# Nanobody variants against 4-carboxymuconolactone decarboxylase

The target is a bacterial 4-carboxymuconolactone decarboxylase.

Target sequence: MSDDLKEKTRKTAELLFRGVDTSEGGDALWRQFDKELAKEISMFYTGRLYSREVLSQKQRELCVVAALTVLNRAEELRLHIHAARNVGATREEIAEVIFQMLVYGGAPVMVEGLKVAKRVLQERGEWKE

Starting nanobody, numbered sequentially along the chain: QVQLVESGGGSVQAGGSLRLSCAASGSGAGRYVLAWFRQAPGKGREGVAVIFGQALYLDAVKGRFTISQDNAKNTLYLQMNSLKPEDTAMYYCAALKVVKDYDTLLKAELYQYWGQGTQVTVSS

Modelled complex:
């Protein structure tokens, strides 16, 4: 069981974050405060929750983009827009989700979300203009 | 920490095909973006192909070479068709953990880990 969970954690993190700078993410930070607790959090969060198959990873990441847009969490949103692209969400799908947050977070929240999405697309070489 | 082992090189006549493989192993190997480079005698290392979301190719190989990846096996492939004598080189697999600028992904100085290489020789 513990080896299976470690494997799920590793495979999920690879799928979501290959090539992505996660140094400013929560896992990098909480490991500095408590390495053992951080491992437990990562195995539960990334390994157990994110490996469930009721939602596809694309569906899951689009839900996460919606939530982080409304919560106005720019760095976490950056990480998860990268993850959404890594699992096959298109720039159009990501933008649609962020536009929809106008209703739930207001225009400033939507605009900040679009700025983060543009930044991610630029980091990925996918922004043409 | 990341070890890269290339295979599939060899000698072939012009117009022939070869398929290169690069197996990545070690802690965290799956988090790395993998790329193909080559080095002809007397030349520097030249980026050939990389995949990150989409594939980026050296102009000289576009339409002839195809990069692909098996994420489950952490293995990178390069299908080389319509080979020319100028494709003769030592081919290297390289690994990069963080992509900061897609347009620079064929620059050898960015890559942290390198394989030993596999020789490709194309005779006329």
């Amino acid at each position: 069981m513990s080896d299976d969970l470690k494997e799920k954690t590793r495979k999920t993190a690879e799928l979501l974050f290959r090539g992505v700078d996660t140094s400013e993410g929560g896992d990098a930070l909480w490991r500095q405060f408590d390495k053992e607790l951080a491992k437990e959090i990562s195995m539960f969060y990334t390994g157990r929750l994110y490996s469930r198959e009721v939602l596809s990873q694309k569906q899951r990441e689009l839900c996460v983009v919606a939530a982080l847009t409304v919560l106005n969490r720019a760095e976490e949103l950056r990480l998860h827009i990268h993850a959404a692209r890594n699992v096959g969400a298109t720039r159009e799908e990501i933008a649609e989700v962020i536009f929809q947050m106008l209703v739930y977070g207001g225009a400033p929240v939507m605009v900040e979300g679009l700025k983060v999405a543009k930044r991610v697309l630029q980091e990925r070489g996918e922004w043409k203009e | 920490q990341v070890q890269l082992v290339e295979s599939g090189g060899g000698s072939v006549q012009a117009g022939g095909s070869l398929r290169l493989s690069c197996a990545a192993s070690g802690s965290g190997a799956g988090r790395y973006v993998l790329a193909w480079f080559r080095q002809a005698p007397g030349k520097g290392r030249e980026g050939v192909a990389v995949i990150f979301g989409q594939a980026l190719y050296l102009d000289a190989v576009k339409g002839r070479f195809t990069i692909s990846q098996d994420n489950a096996k952490n293995t990178l492939y390069l299908q080389m068709n319509s080979l020319k004598p100028e494709d003769t080189a030592m081919y290297y697999c390289a690994a990069l953990k963080v992509v900061k600028d897609y347009d620079t992904l064929l620059k050898a100085e960015l890559y942290q880990y390198w394989g030993q290489g596999t020789q490709v020789t194309v005779s006329s």

All structures and binding outcomes described here are computed predictions, not experimental measurements.

## 1. V98L

V98L lengthens a side chain in the binder's CDR3 that rests against target D21. The variant's affinity probably sinks below that of the starting design. No reliable complex emerges, so the contacts of the leucine are unknown. A larger hydrophobic group may be hard to accommodate beside the charged aspartate.

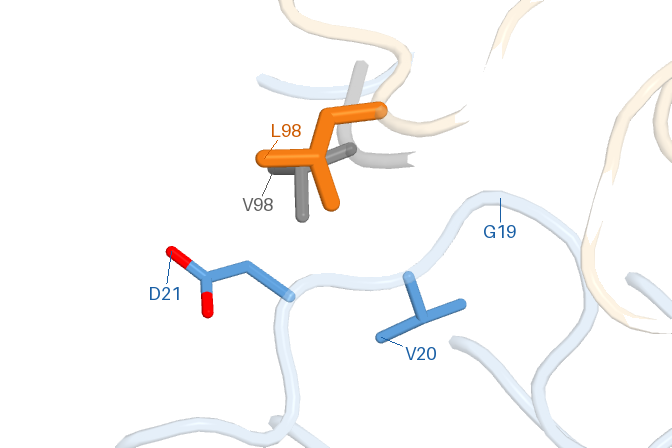
V98L beside target G19, V20 and D21, with the old side chain in gray, the new one in orange and target residues in blue. Dashes in these pictures mark polar contacts in a single prediction; some don't hold up in repeat predictions, and the text doesn't count them.

## 2. F52S

Binder F52, in CDR2, lies against target G19 and R124, and F52S exchanges its ring for a small hydroxyl-bearing group. Carrying F52S, the binder is expected to attach much less firmly. Its position on the target becomes uncertain. Serine probably cannot cover the surface that a flat ring reaches on the glycine backbone and the arginine.

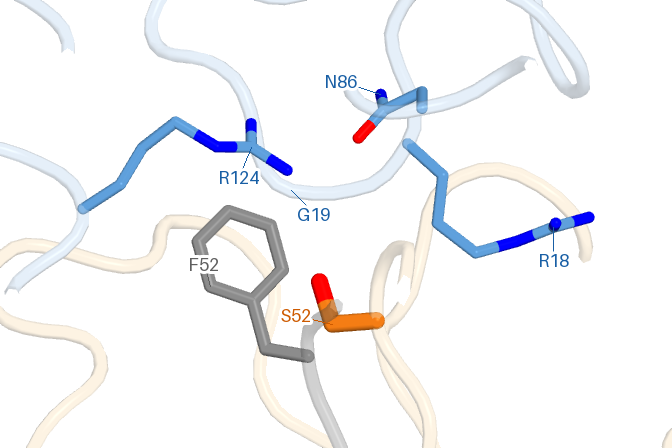
F52S with target R18, G19, N86 and R124.

## 3. R31G

R31G removes the side chain of a binder CDR1 residue that touches target E14, hydrogen bonds to target T22 and pairs its backbone with that of target G19. Predicted binding strength is far lower than for the starting design. The variant has no dependable placement. Glycine retains the backbone groups, so the likely causes are lost side-chain contact and a more flexible loop.

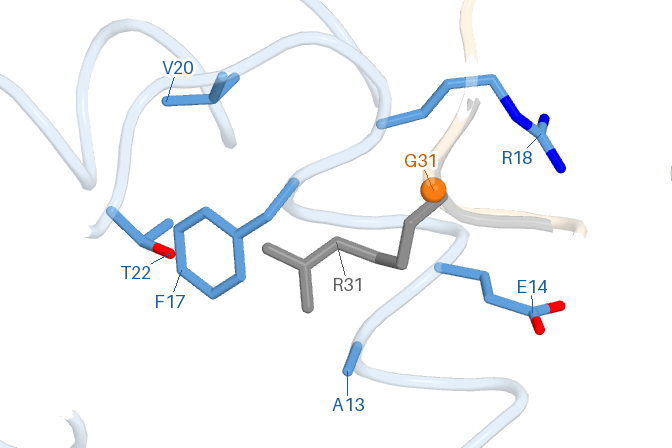
R31G laid onto the earlier design's pose, with target E14, F17, R18 and T22.

## 4. Y32I

Binder Y32, in CDR1, only grazes target R18, and Y32I substitutes a branched aliphatic side chain. This replacement is predicted to be strongly detrimental to binding. No trustworthy arrangement results, and the faint original contact does not explain so large a loss. The ring may help to shape CDR1.

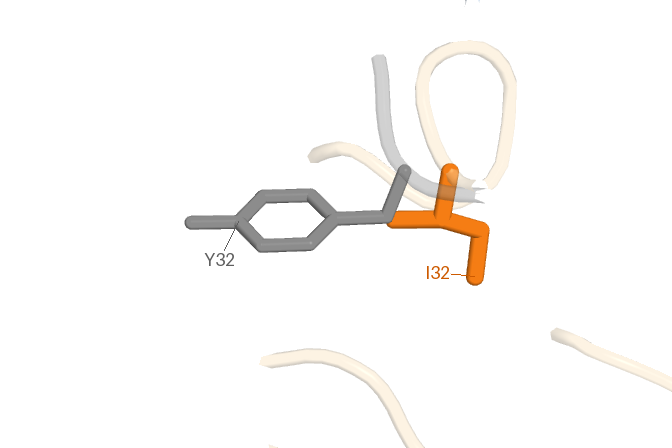
Y32I, with no target residue close enough to be drawn.

## 5. F52L

F52L keeps binder position 52 hydrophobic but removes the aromatic ring that meets target G19 and R124. The variant's affinity probably falls far below that of the starting design. The leucine cannot be placed on the target with confidence. Hydrophobicity alone appears insufficient here, which suggests a need for a broad, flat side chain.

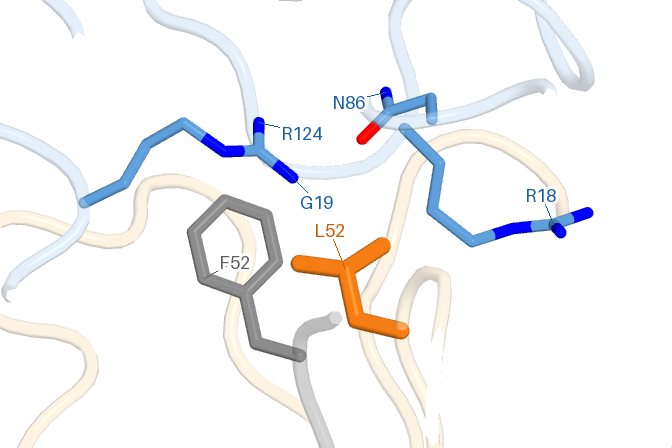
F52L with target R18, G19, N86 and R124.

## 6. V33L

V33L enlarges a binder CDR1 residue in marginal contact with target R18 and G19. With this replacement, the binder is expected to hold the target less firmly. The modelled complex is too uncertain to supply new contacts. Valine may fit the nanobody's own packing beneath the binding loops in a way that leucine does not.

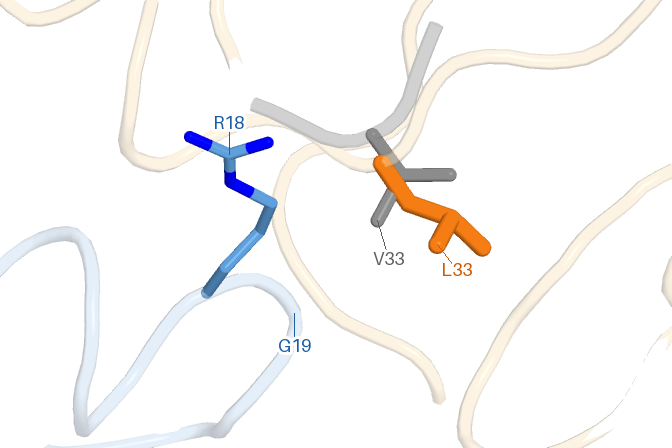
V33L near target R18 and G19.

## 7. F52E

F52E puts a negative charge in place of the binder ring that contacts target G19 and R124. Computed binding strength is far lower than for the starting design. No credible bound geometry is found. Glutamate can in principle pair with an arginine, but any such attraction apparently fails to make up for the aromatic surface.

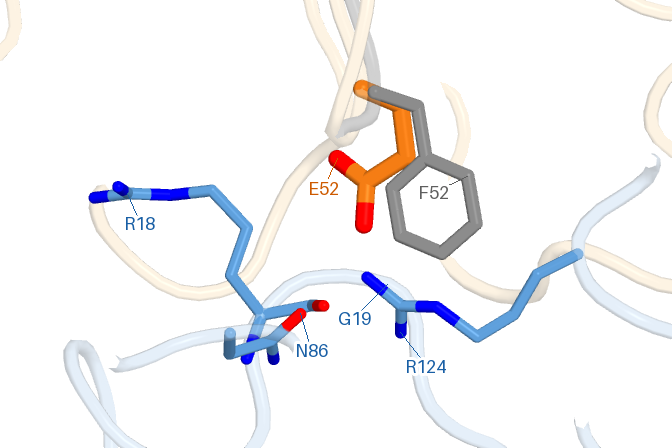
F52E superposed on the earlier design's pose, with target R18, G19, N86 and R124.

## 8. R31Y

R31Y introduces an aromatic ring where the binder's arginine meets target E14 and hydrogen bonds to target G19 and T22. Applied to this binder, it is predicted to be very harmful to binding. The tyrosine's contacts remain unresolved. A rigid, neutral ring is probably a poor substitute for a flexible, positive side chain next to a glutamate.

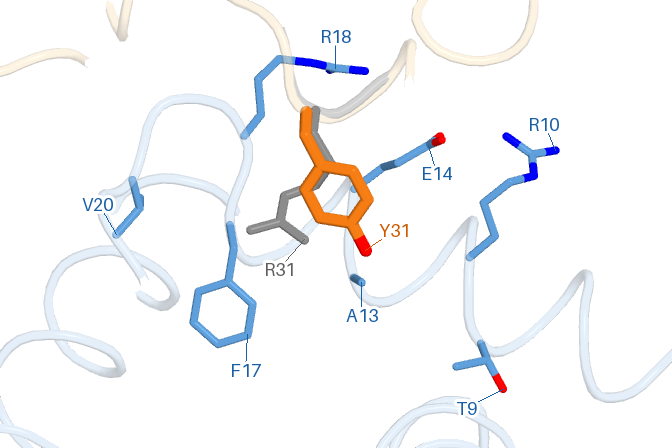
R31Y laid onto the earlier design's pose, with target R10, A13, E14, F17 and R18.

## 9. R31V

R31V places a short, branched side chain at the same binder position, which engages target E14, G19 and T22. The variant's affinity probably drops far below that of the starting design. The prediction does not settle on a bound arrangement. Valine lacks the reach and charge of arginine, and either may matter here.

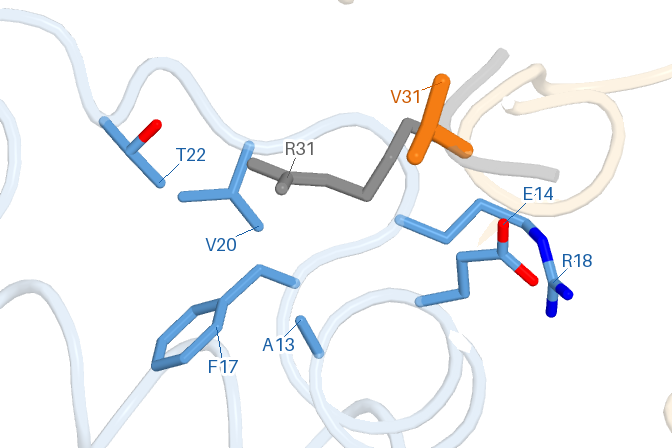
R31V with target A13, E14, F17 and T22.

## 10. G30D

Binder G30 hydrogen bonds through its backbone to target R18, and G30D gives this CDR1 position an acidic side chain. Carrying G30D, the binder is predicted to attach far more weakly. There is no reliable interface to inspect. The loop may need glycine's backbone freedom, or the aspartate may be repelled by nearby target E14.

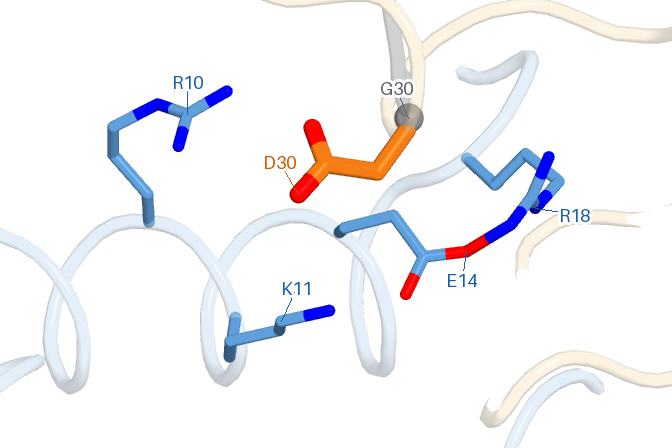
G30D with target R10, K11, E14 and R18.

## 11. V99T

Binder V99, in CDR3, forms a main-chain hydrogen bond with the backbone of target G19. V99T keeps its shape but turns a methyl group into a hydroxyl. Modelled binding strength is much lower than for the starting design. The binder's placement is uncertain. Threonine could make the same backbone bond, so the loss may reflect the cost of burying a polar group.

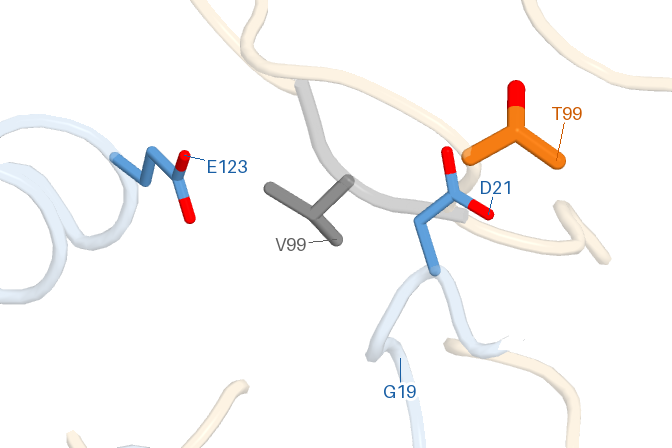
V99T superposed on the earlier design's pose, with target G19, D21 and E123.

## 12. Y102F

Y102F removes the hydroxyl from a binder CDR3 ring that sits against target R124 and G125. The replacement is predicted to be beneficial for binding, and it is carried forward in the best design so far.

The phenylalanine keeps the same partners. Elsewhere, binder R31 gains contact with target F17, and binder Q54 hydrogen bonds to the backbone of target G125. The ring appears to be the useful part of the residue, and shedding a hydroxyl that has no hydrogen-bond partner on the target may let the surfaces settle closer together.

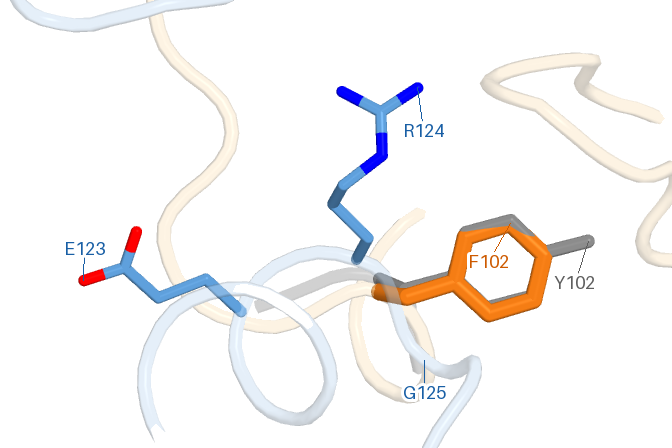
Y102F with target E123, R124 and G125.

## 13. F52W

F52W enlarges the binder ring that lies against target G19 and R124. The variant's affinity probably rises above that of the best design so far, and the replacement is kept, giving Y102F+F52W.

The tryptophan retains those contacts, reaches target H82 and hydrogen bonds to the backbone of target R18. Binder Q54 gains a hydrogen bond to the backbone of target R124, while binder F102 pairs backbone to backbone with target E123. The indole probably suits this site because it extends the flat surface that serine, leucine and glutamate lack and adds an NH donor.

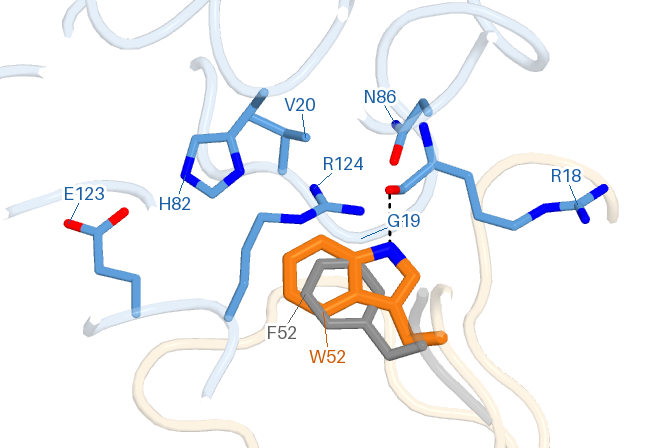
F52W with target R18, G19, H82, E123 and R124.

## 14. R31L

In Y102F+F52W, binder R31 touches target E14 and shares a backbone hydrogen bond with target G19. R31L makes this side chain shorter and neutral. Carrying R31L, the binder is expected to attach less firmly than the best design so far, so arginine stays.

Leucine preserves the local contacts, but binder Q54 loses its hydrogen bond to the backbone of target R124. Taken with the glycine, tyrosine and valine variants, this suggests that a long, positive side chain near target E14 contributes more than simple packing.

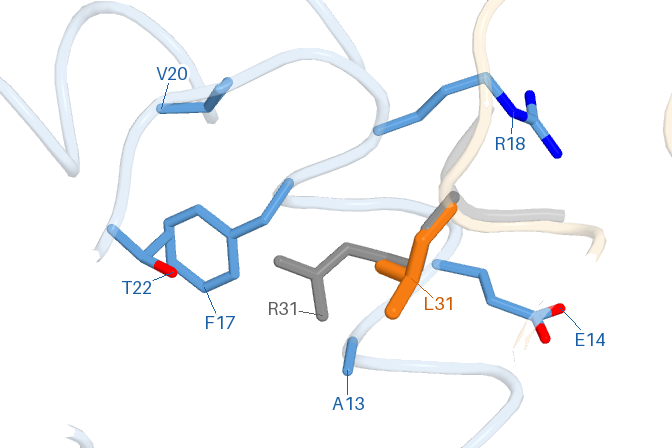
R31L with target A13, E14, F17 and T22.

## 15. V98G

V98G deletes the binder side chain that leans on target D21. Predicted binding strength is higher than for the best design so far, which now becomes Y102F+F52W+V98G.

The glycine only skims target G19, V20 and D21, and the gains appear elsewhere. Binder V99 now lies against target G19, binder N71 packs against target R18, and the backbone of binder Y32 hydrogen bonds to that same arginine. Given the opposite result with leucine, bulk at binder position 98 probably holds the target loop away from the nanobody.

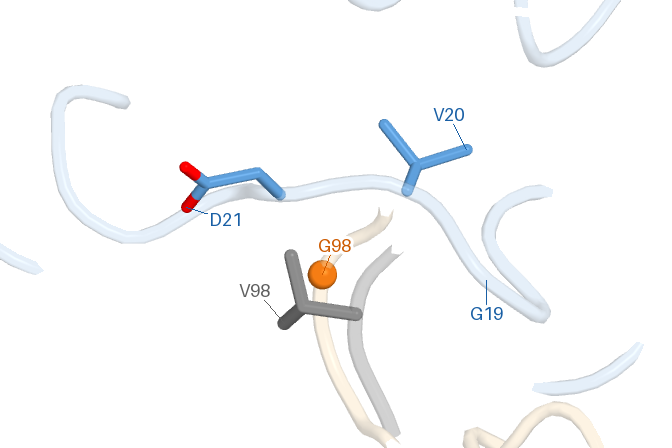
V98G with target G19, V20 and D21.

## 16. V33S

V33S puts a small polar residue at a binder position that now just brushes target G19. Applied to the best design so far, it is predicted to be severely detrimental to binding and is not kept. No convincing complex is obtained, and the slight original contact does not account for the loss. Since leucine is also disfavored, both the shape and the hydrophobicity of valine may support the binding loops.

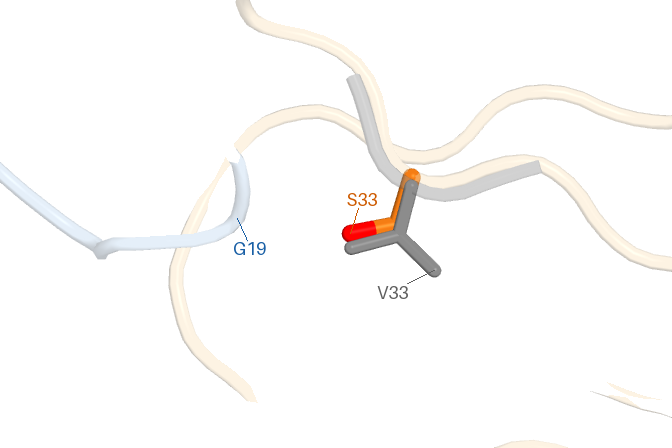
V33S laid onto the earlier design's pose, with target G19.

## 17. Y32H

Y32H substitutes a smaller aromatic ring at a binder residue whose backbone now hydrogen bonds to target R18. The variant's affinity probably stays about level with that of the best design so far, and tyrosine is retained. Histidine makes the same backbone bond. A ring may preserve the loop shape where isoleucine does not, although those variants come from different parent designs.

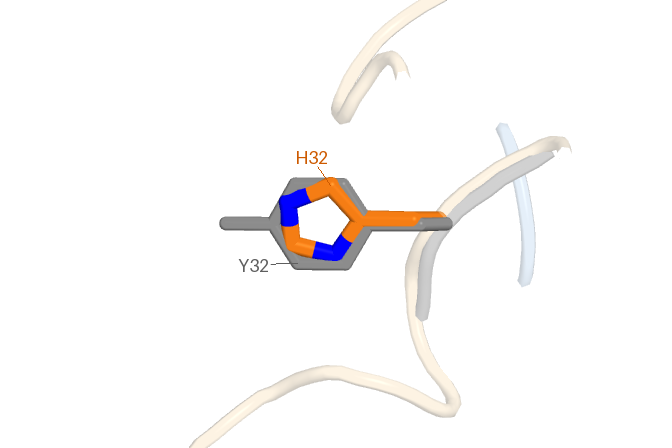
Y32H, with no target residue near enough to be shown.

## Final design and the target's preferences

The best design overall is F52W+V98G+Y102F. It has a confidently modelled interface and is predicted to bind far better than the starting nanobody.

Final sequence: QVQLVESGGGSVQAGGSLRLSCAASGSGAGRYVLAWFRQAPGKGREGVAVIWGQALYLDAVKGRFTISQDNAKNTLYLQMNSLKPEDTAMYYCAALKGVKDFDTLLKAELYQYWGQGTQVTVSS

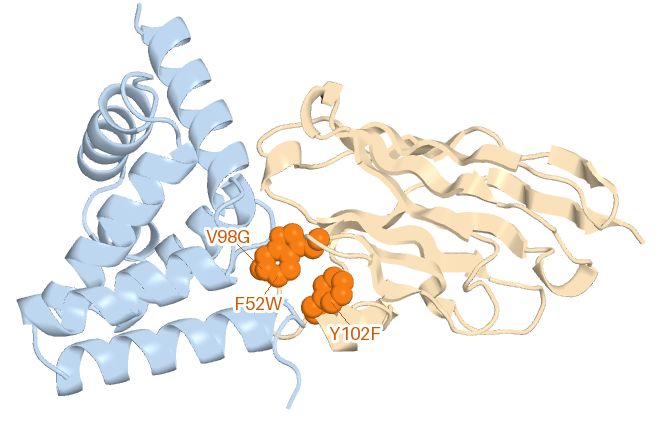
The whole final complex, with the target in pale blue, the binder in pale orange and the replacements F52W, V98G and Y102F as orange spheres.

The predictions favor a binder that fits closely around the target loop from R18 to T22 while also holding target E123 to G125. Much of this recognition uses the main chain. The backbones of binder G30 and Y32 hydrogen bond to target R18, and those of binder R31 and V99 to target G19. Binder framework residues N71 and N74 also engage target R18, and binder Q54 bonds to the backbone of target R124 and G125.

Among the binder's side chains, the predictions favor a large aromatic at position 52, where tryptophan bridges the two target segments, and phenylalanine over tyrosine at 102. They also favor arginine at 31, glycine at 30 and 98, and valine at 33 and 99, while position 32 accepts tyrosine or histidine.

On the same computed evidence, the changes to avoid in the binder are losing the ring at 52 or 32, replacing the arginine at 31, adding bulk at 33 or 98, placing an acid at 30, and making 33 or 99 polar.